Q: A lysine sits just beyond a pair of histidines in a loop of the target, a RidA family protein from Actinomycetes. The target reads: MSRRSIEIPGLHHGKAPIPQASLVGPLLVSSGINGLDPDSGTVPETVDGQVSLIFSNIGRILEAAGGAVGDIAKLTFFVRDRAARAVIDPHWVAMFPDAASRPARHTLEQPLADPLLIQCELIAYVAAL

The starting antibody Fv reads: VH: EVQLVQSGAEVKKPGSSVKVSCKASGGTFSDFIISWVRQAPGQGLEWMGVILVSSGYTNYAQKFQGRVTITADESTSTAYMELSSLRSEDTAVYYCAREGYRSYLLDYWGQGTLVTVSS VL: NFMLTQPHSVSESPGKTVTISCTRSSGSIDSEFVQWYQQRPGSAPTTVIYEDKNRPSGVPDRFSGSIDSSSNSASLTISGLKTEDEADYYCQSSDSDLDIIVFGGGTKLTVL

Structure prediction before any mutation:
């Protein structure tokens, strides 16, 4: 049984020795997913901009692991302000439009270092593997 | 494409202050991280400090602590660096540059502003 | 804080290969990204290598960056030297705990 680190160009934790995600067999578990634009290297000032990028970055992680949106088992959100839940909702419904087939979701309020307003973690089971 | 355009050259007397501007175009200024770097004639690059435009957070190199103030005005998309109590050794070209989040890459640079400190 | 030490100057003939070193005085070179900048007289620096080894669009593949953990150093290697490569070169790293940027002293490359 082998473990593979998933790295995505432009998505990083600085040079901390932390991959963007880890894949153990079909189990995919991410590190902190930030609202970082991998092309520009910027984090938007607004929570809506950061949420939009988090959802795009989830897609990038799944693609790099050979997975798909349907493989997502859980998203956990860390927010400075619980009002961010309302901003997450339309992106969540767009990615998971079938109410009978949504992953688990949990939101935790906590401090985040500037400029982060929101961060996400992902657990997925990559069925194609 | 991001561009940074700086204010023109200045001649200053010792003991005075200078304020250099850095106007951004392209991209979204409120998302920018702006660093200031100087280069004395015939010398290397020297980092002075940084601002996160979104929050107003600043951090300064110890050498300049107490003399440098970095600010940003979102309404004009302009960052500023003010250096006080000028000395002849502050004669340098001053650059602004945009910094990548957590990479610390300076990927776009202004053209530089020569500040000459002389009697 | 740490220092980044570069040779003051290097020279080599057109078509040859040059390597510019960048040695970190304390802490590990592996702990933070290393960037490389090229500066021609009268101009602002431009990026030739970022995040240790990546080339920006438009930078020729004869420019390469590397990290040597055993010597605690980074290197910029330029193969197939051209006269247009004559410039000053700076390495740059950071301390993410102190939130600071550190430059090397710079290296003047002469192409003879």

What kind of evidence is there for its variants?

A: All structures and binding outcomes here are computed, not measured. Numbering runs sequentially along each chain, not by an antibody scheme.

Q: How does heavy-chain Leu52 to Ile, in CDR-H2, rank against the start?

A: Above it in predicted binding, so it becomes the working design. Leucine rests against target Asp114, while isoleucine also reaches Pro115, perhaps because it branches closer to the backbone.

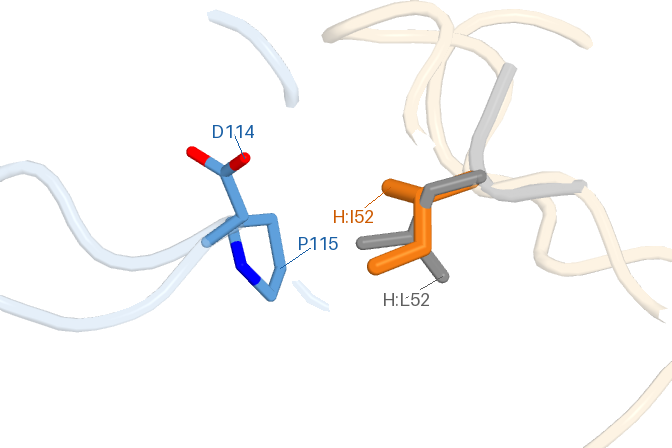
Heavy-chain Leu52 to Ile beside target Asp114 and Pro115, with the old side chain gray, the new one orange and target residues blue. The close-ups each come from a single predicted structure, whose polar contacts are dashed; a bond that most other predictions lack is treated as absent in the text.

Q: Is heavy-chain Asp31 to Ser, in CDR-H1, beneficial?

A: No, it is predicted to be highly detrimental, and Asp31 stays. The aspartate lies against target Val43 and Pro44 and hydrogen-bonds to the Glu45 backbone. Serine may be too short for this, though the variant has no reliable pose to check.

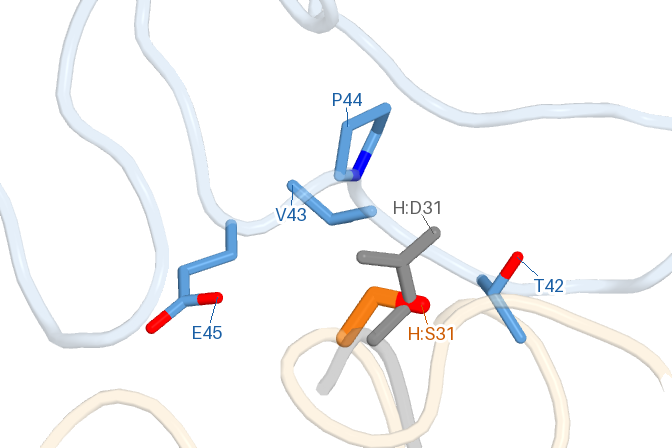
Heavy-chain Asp31 to Ser, overlaid on the earlier pose near target Val43, Pro44 and Glu45.

Q: What does heavy-chain Ser103 to Tyr do in CDR-H3?

A: It greatly weakens predicted binding and is dropped. Serine only grazes target His12, and with tyrosine the antibody cannot be placed confidently. There may be no room for a ring.

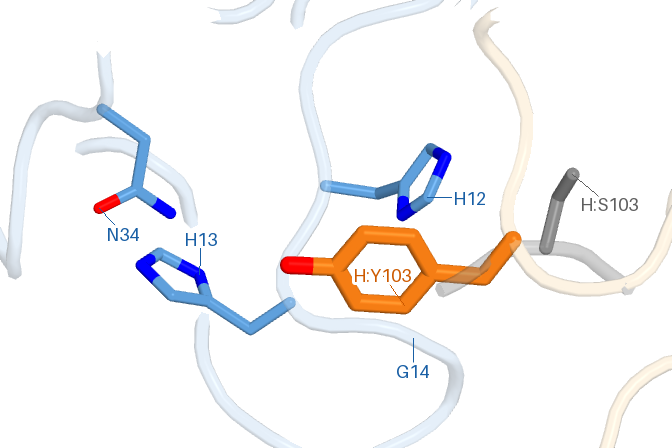
Heavy-chain Ser103 to Tyr, overlaid on the earlier pose near target His12, His13, Gly14 and Asn34.

Q: And heavy-chain Ser54 to Thr, in CDR-H2?

A: It impairs modelled binding, so serine remains. Both residues touch target Glu45, but heavy-chain Ile52 loses target Asp114 and Pro115, and heavy-chain Asp31 loses target Val43. The added methyl may nudge the loops out of position.

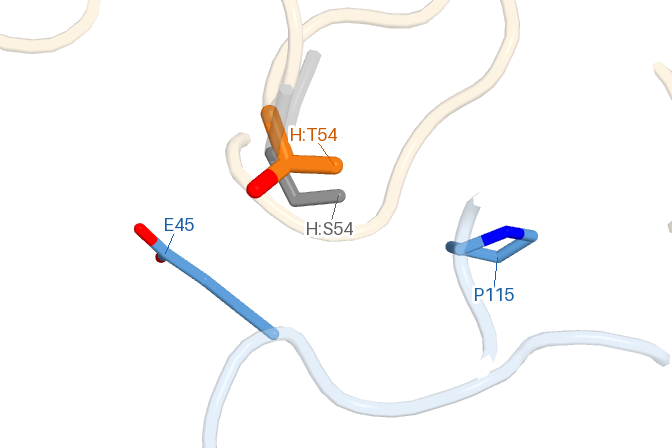
Heavy-chain Ser54 to Thr with target Glu45 and Pro115.

Q: Which way does heavy-chain Ser30 to Gly, in CDR-H1, shift affinity?

A: Sharply upward in the predictions, and it is carried forward. The contacts don't explain this: the serine's hydrogen bond to target Glu45 disappears, while heavy-chain Asp31 loses target Val43 and comes near the like-charged Glu45. Glycine might allow a more comfortable loop shape.

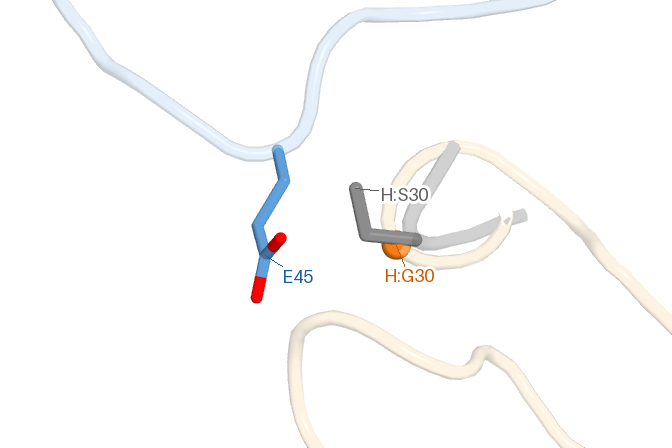
Heavy-chain Ser30 to Gly beside target Glu45.

Q: Where does heavy-chain Gly100 to Arg, in CDR-H3, rank?

A: Above the working design in predicted binding, and it is kept. Glycine hardly meets target Gly41, whereas arginine lies along target Ser40 and Gly41 and hydrogen-bonds to the backbone of Pro38, Asp39 and Ser40. Its long, donor-rich side chain plausibly suits the loop's exposed carbonyls.

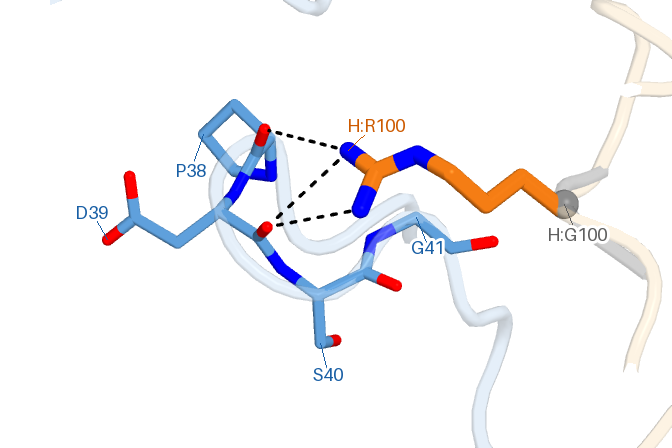
Heavy-chain Gly100 to Arg with target Pro38, Asp39, Ser40 and Gly41.

Q: Does it help to combine heavy-chain Tyr57 to Lys, in CDR-H2, with light-chain Phe33 to Trp, in CDR-L1?

A: Yes, the pair is predicted to help, and both join the working design. Lysine touches target Asp114 as tyrosine does, and tryptophan covers target His12, Gly14 and Lys15 as phenylalanine does. Light-chain Asp30 gains a backbone hydrogen bond to target Lys15, while heavy-chain Arg100 loses its bond to target Pro38. Neither replacement can be credited alone.

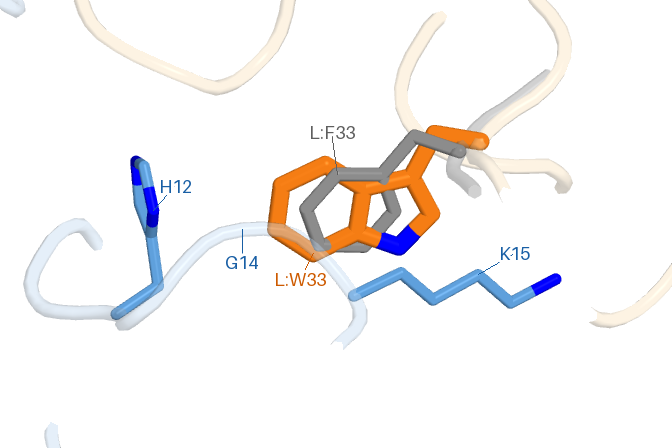
Light-chain Phe33 to Trp with target His12, Gly14 and Lys15.

Q: What does the reversal, heavy-chain Ile52 to Leu, do now?

A: Nothing notable; predicted binding holds steady, and isoleucine stays. Here isoleucine touches only target Asp114 and leucine adds Pro115, so isoleucine's earlier advantage seems to depend on its surroundings.

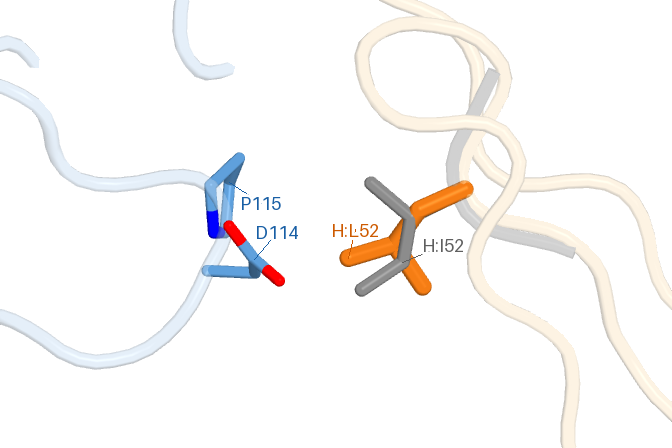
Heavy-chain Ile52 to Leu beside target Asp114 and Pro115.

Q: And light-chain Asp52 to Tyr, in CDR-L2?

A: It impairs computed binding and is set aside. The salt bridge to target Lys15 disappears, tyrosine finds no lasting contact, and light-chain Trp33 loses target His12. Gains on the heavy chain apparently cannot make up for the lost charge pair.

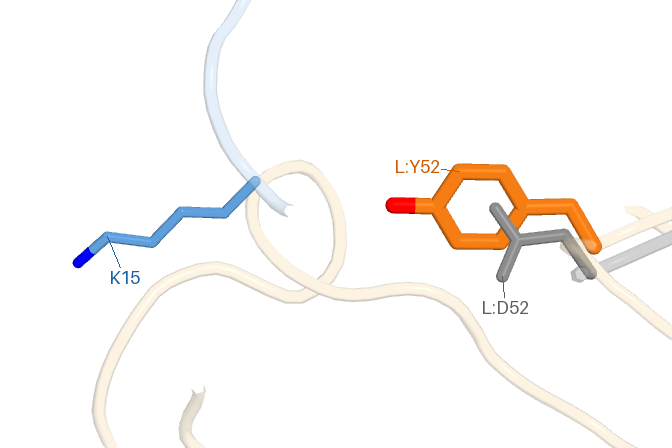
Light-chain Asp52 to Tyr beside target Lys15.

Q: Which way does light-chain Leu98 to Asp, in CDR-L3, move affinity?

A: Neither way, by prediction, and leucine stays. Neither residue makes steady contact with the target.

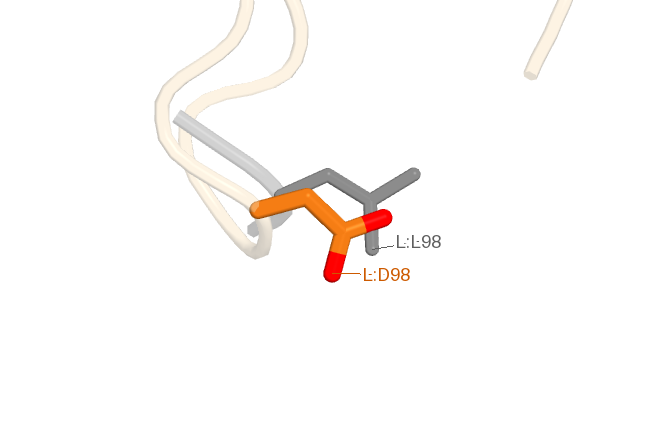
Light-chain Leu98 to Asp, with no target residue near enough to draw.

Q: How does a variant with heavy-chain Arg102 to Gln and Leu105 to Asp, both in CDR-H3, rank?

A: Level in predicted binding, so neither is adopted. Arginine hydrogen-bonds to the backbone of target His13 and leans on Gly14, and glutamine swaps those roles. Position 105 has no stable contact either way. Heavy-chain Arg100 loses its bonds to target Asp39 and Ser40, at no evident net cost.

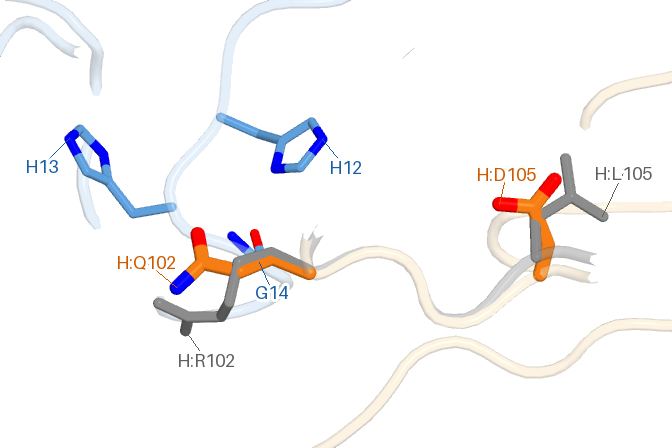
Heavy-chain Arg102 to Gln and Leu105 to Asp with target His12, His13 and Gly14.

Q: Is heavy-chain Arg102 to Gln beneficial by itself?

A: No, it is predicted to be inconsequential, and arginine stays. The same swap at target His13 and Gly14 occurs, suggesting that hydrogen bonding here needs no positive charge.

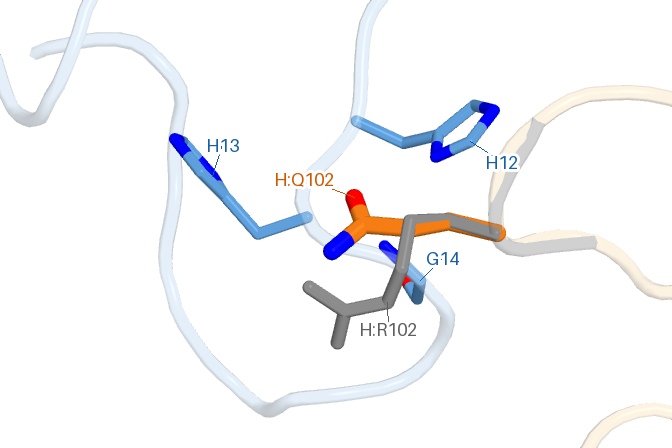
Heavy-chain Arg102 to Gln with target His12, His13 and Gly14.

Q: What does light-chain Trp33 to Asn do?

A: It weakens predicted binding, so tryptophan is retained. Asparagine keeps target Lys15 but loses His12 and Gly14, and light-chain Asp30 no longer bonds to that lysine. Phenylalanine and tryptophan both span this stretch, so a broad ring probably suits it.

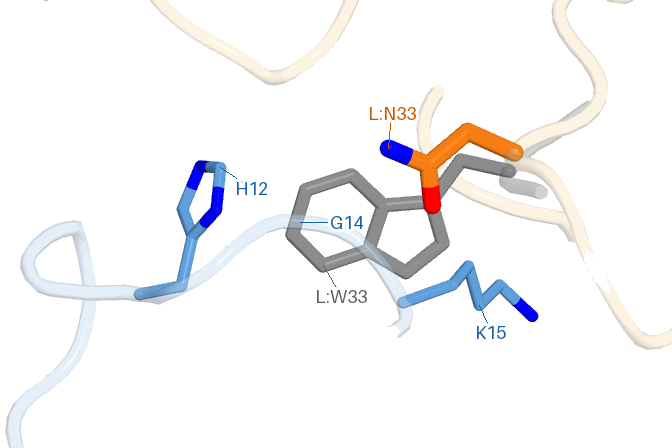
Light-chain Trp33 to Asn with target His12, Gly14 and Lys15.

Q: And heavy-chain Ser55 to Ile, in CDR-H2?

A: No effect is predicted, and serine stays. Isoleucine settles against target Asp114, which serine only brushes, and heavy-chain Lys57 gains a salt bridge to it. Heavy-chain Ile52 loses that same aspartate, so the changes may cancel.

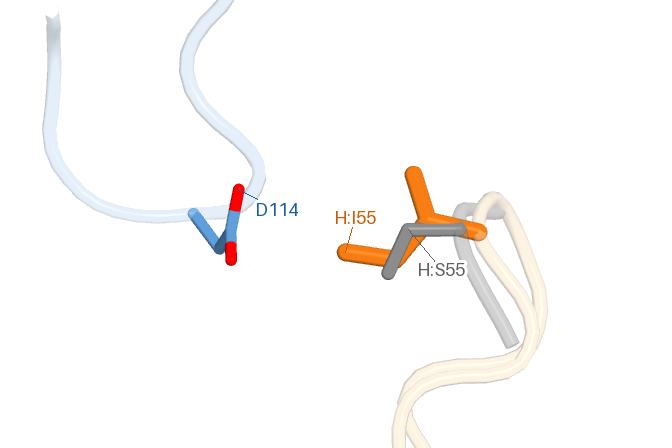
Heavy-chain Ser55 to Ile beside target Asp114.

Q: Where does light-chain Ser31 to Glu, in CDR-L1, take affinity?

A: Expected affinity is unchanged, and the replacement is not kept. Both residues merely skim target Lys15, so the new charge forms no salt bridge. Heavy-chain Tyr101 gains a backbone hydrogen bond to target His12 without apparent benefit.

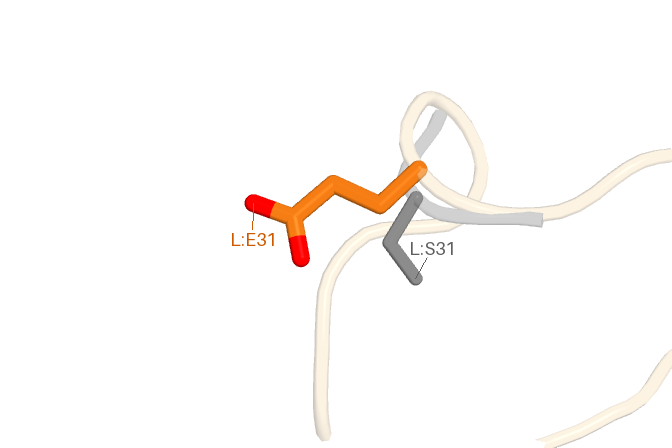
Light-chain Ser31 to Glu, with no target residue near enough to draw.

Q: How do heavy-chain Tyr101 to Glu and Ser103 to His, together in CDR-H3, rank?

A: Far below the working design in predicted binding, and both are dropped. Tyr101 nestles among target Leu36, Val43, Pro115 and Leu116, its backbone bonded to that of Gly41, whereas the variant yields no trustworthy pose. A charge in that hydrophobic patch could be responsible, as could another ring at position 103 beside target His12; the two cannot be separated.

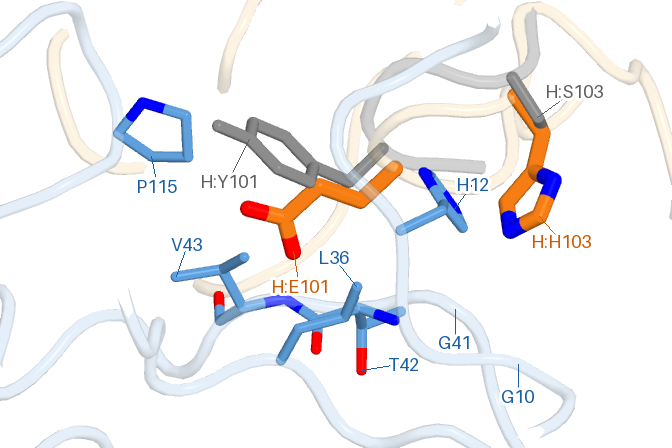
Heavy-chain Tyr101 to Glu and Ser103 to His, overlaid on the earlier pose near target His12, Leu36, Gly41, Val43 and Pro115.

Q: Which design comes out best overall?

A: The one carrying heavy-chain Gly30, Ile52, Lys57 and Arg100 with light-chain Trp33. Its predicted binding is far better than the start's, and its interface is confidently modelled. It reads: VH: EVQLVQSGAEVKKPGSSVKVSCKASGGTFGDFIISWVRQAPGQGLEWMGVIIVSSGKTNYAQKFQGRVTITADESTSTAYMELSSLRSEDTAVYYCARERYRSYLLDYWGQGTLVTVSS VL: NFMLTQPHSVSESPGKTVTISCTRSSGSIDSEWVQWYQQRPGSAPTTVIYEDKNRPSGVPDRFSGSIDSSSNSASLTISGLKTEDEADYYCQSSDSDLDIIVFGGGTKLTVL

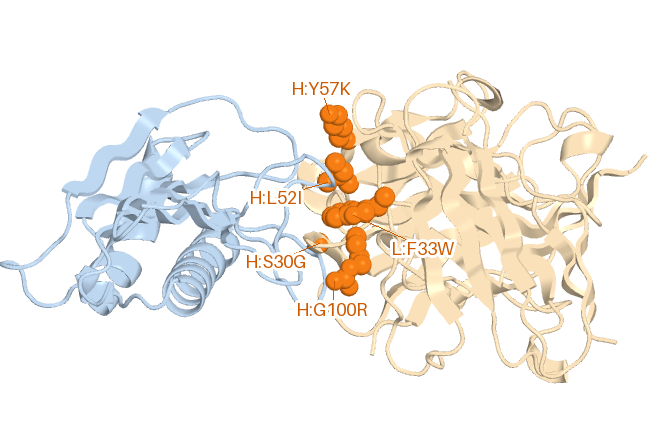
The whole final complex, with the target pale blue, the binder pale orange and side chains that differ from the start as orange spheres.

Q: What does this target want from a binder?

A: The site is made of loops, and the predictions favor covering them with rings and bonding to their backbone. On the heavy chain, that means tyrosine at 101 in the hydrophobic patch, arginine at 100 along target Asp39 to Gly41, and aspartate at 31 against the target Glu45 backbone, with glycine at 30. Heavy-chain position 52 accepts isoleucine or leucine in the final setting, and 102 accepts arginine or glutamine.

On the light chain, they favor an aromatic ring at 33 across target His12, Gly14 and Lys15, and aspartate at 52 to pair with that lysine. They disfavor giving up either, and on the heavy chain they disfavor serine at 31, threonine at 54, tyrosine at 103, and glutamate at 101 combined with histidine at 103.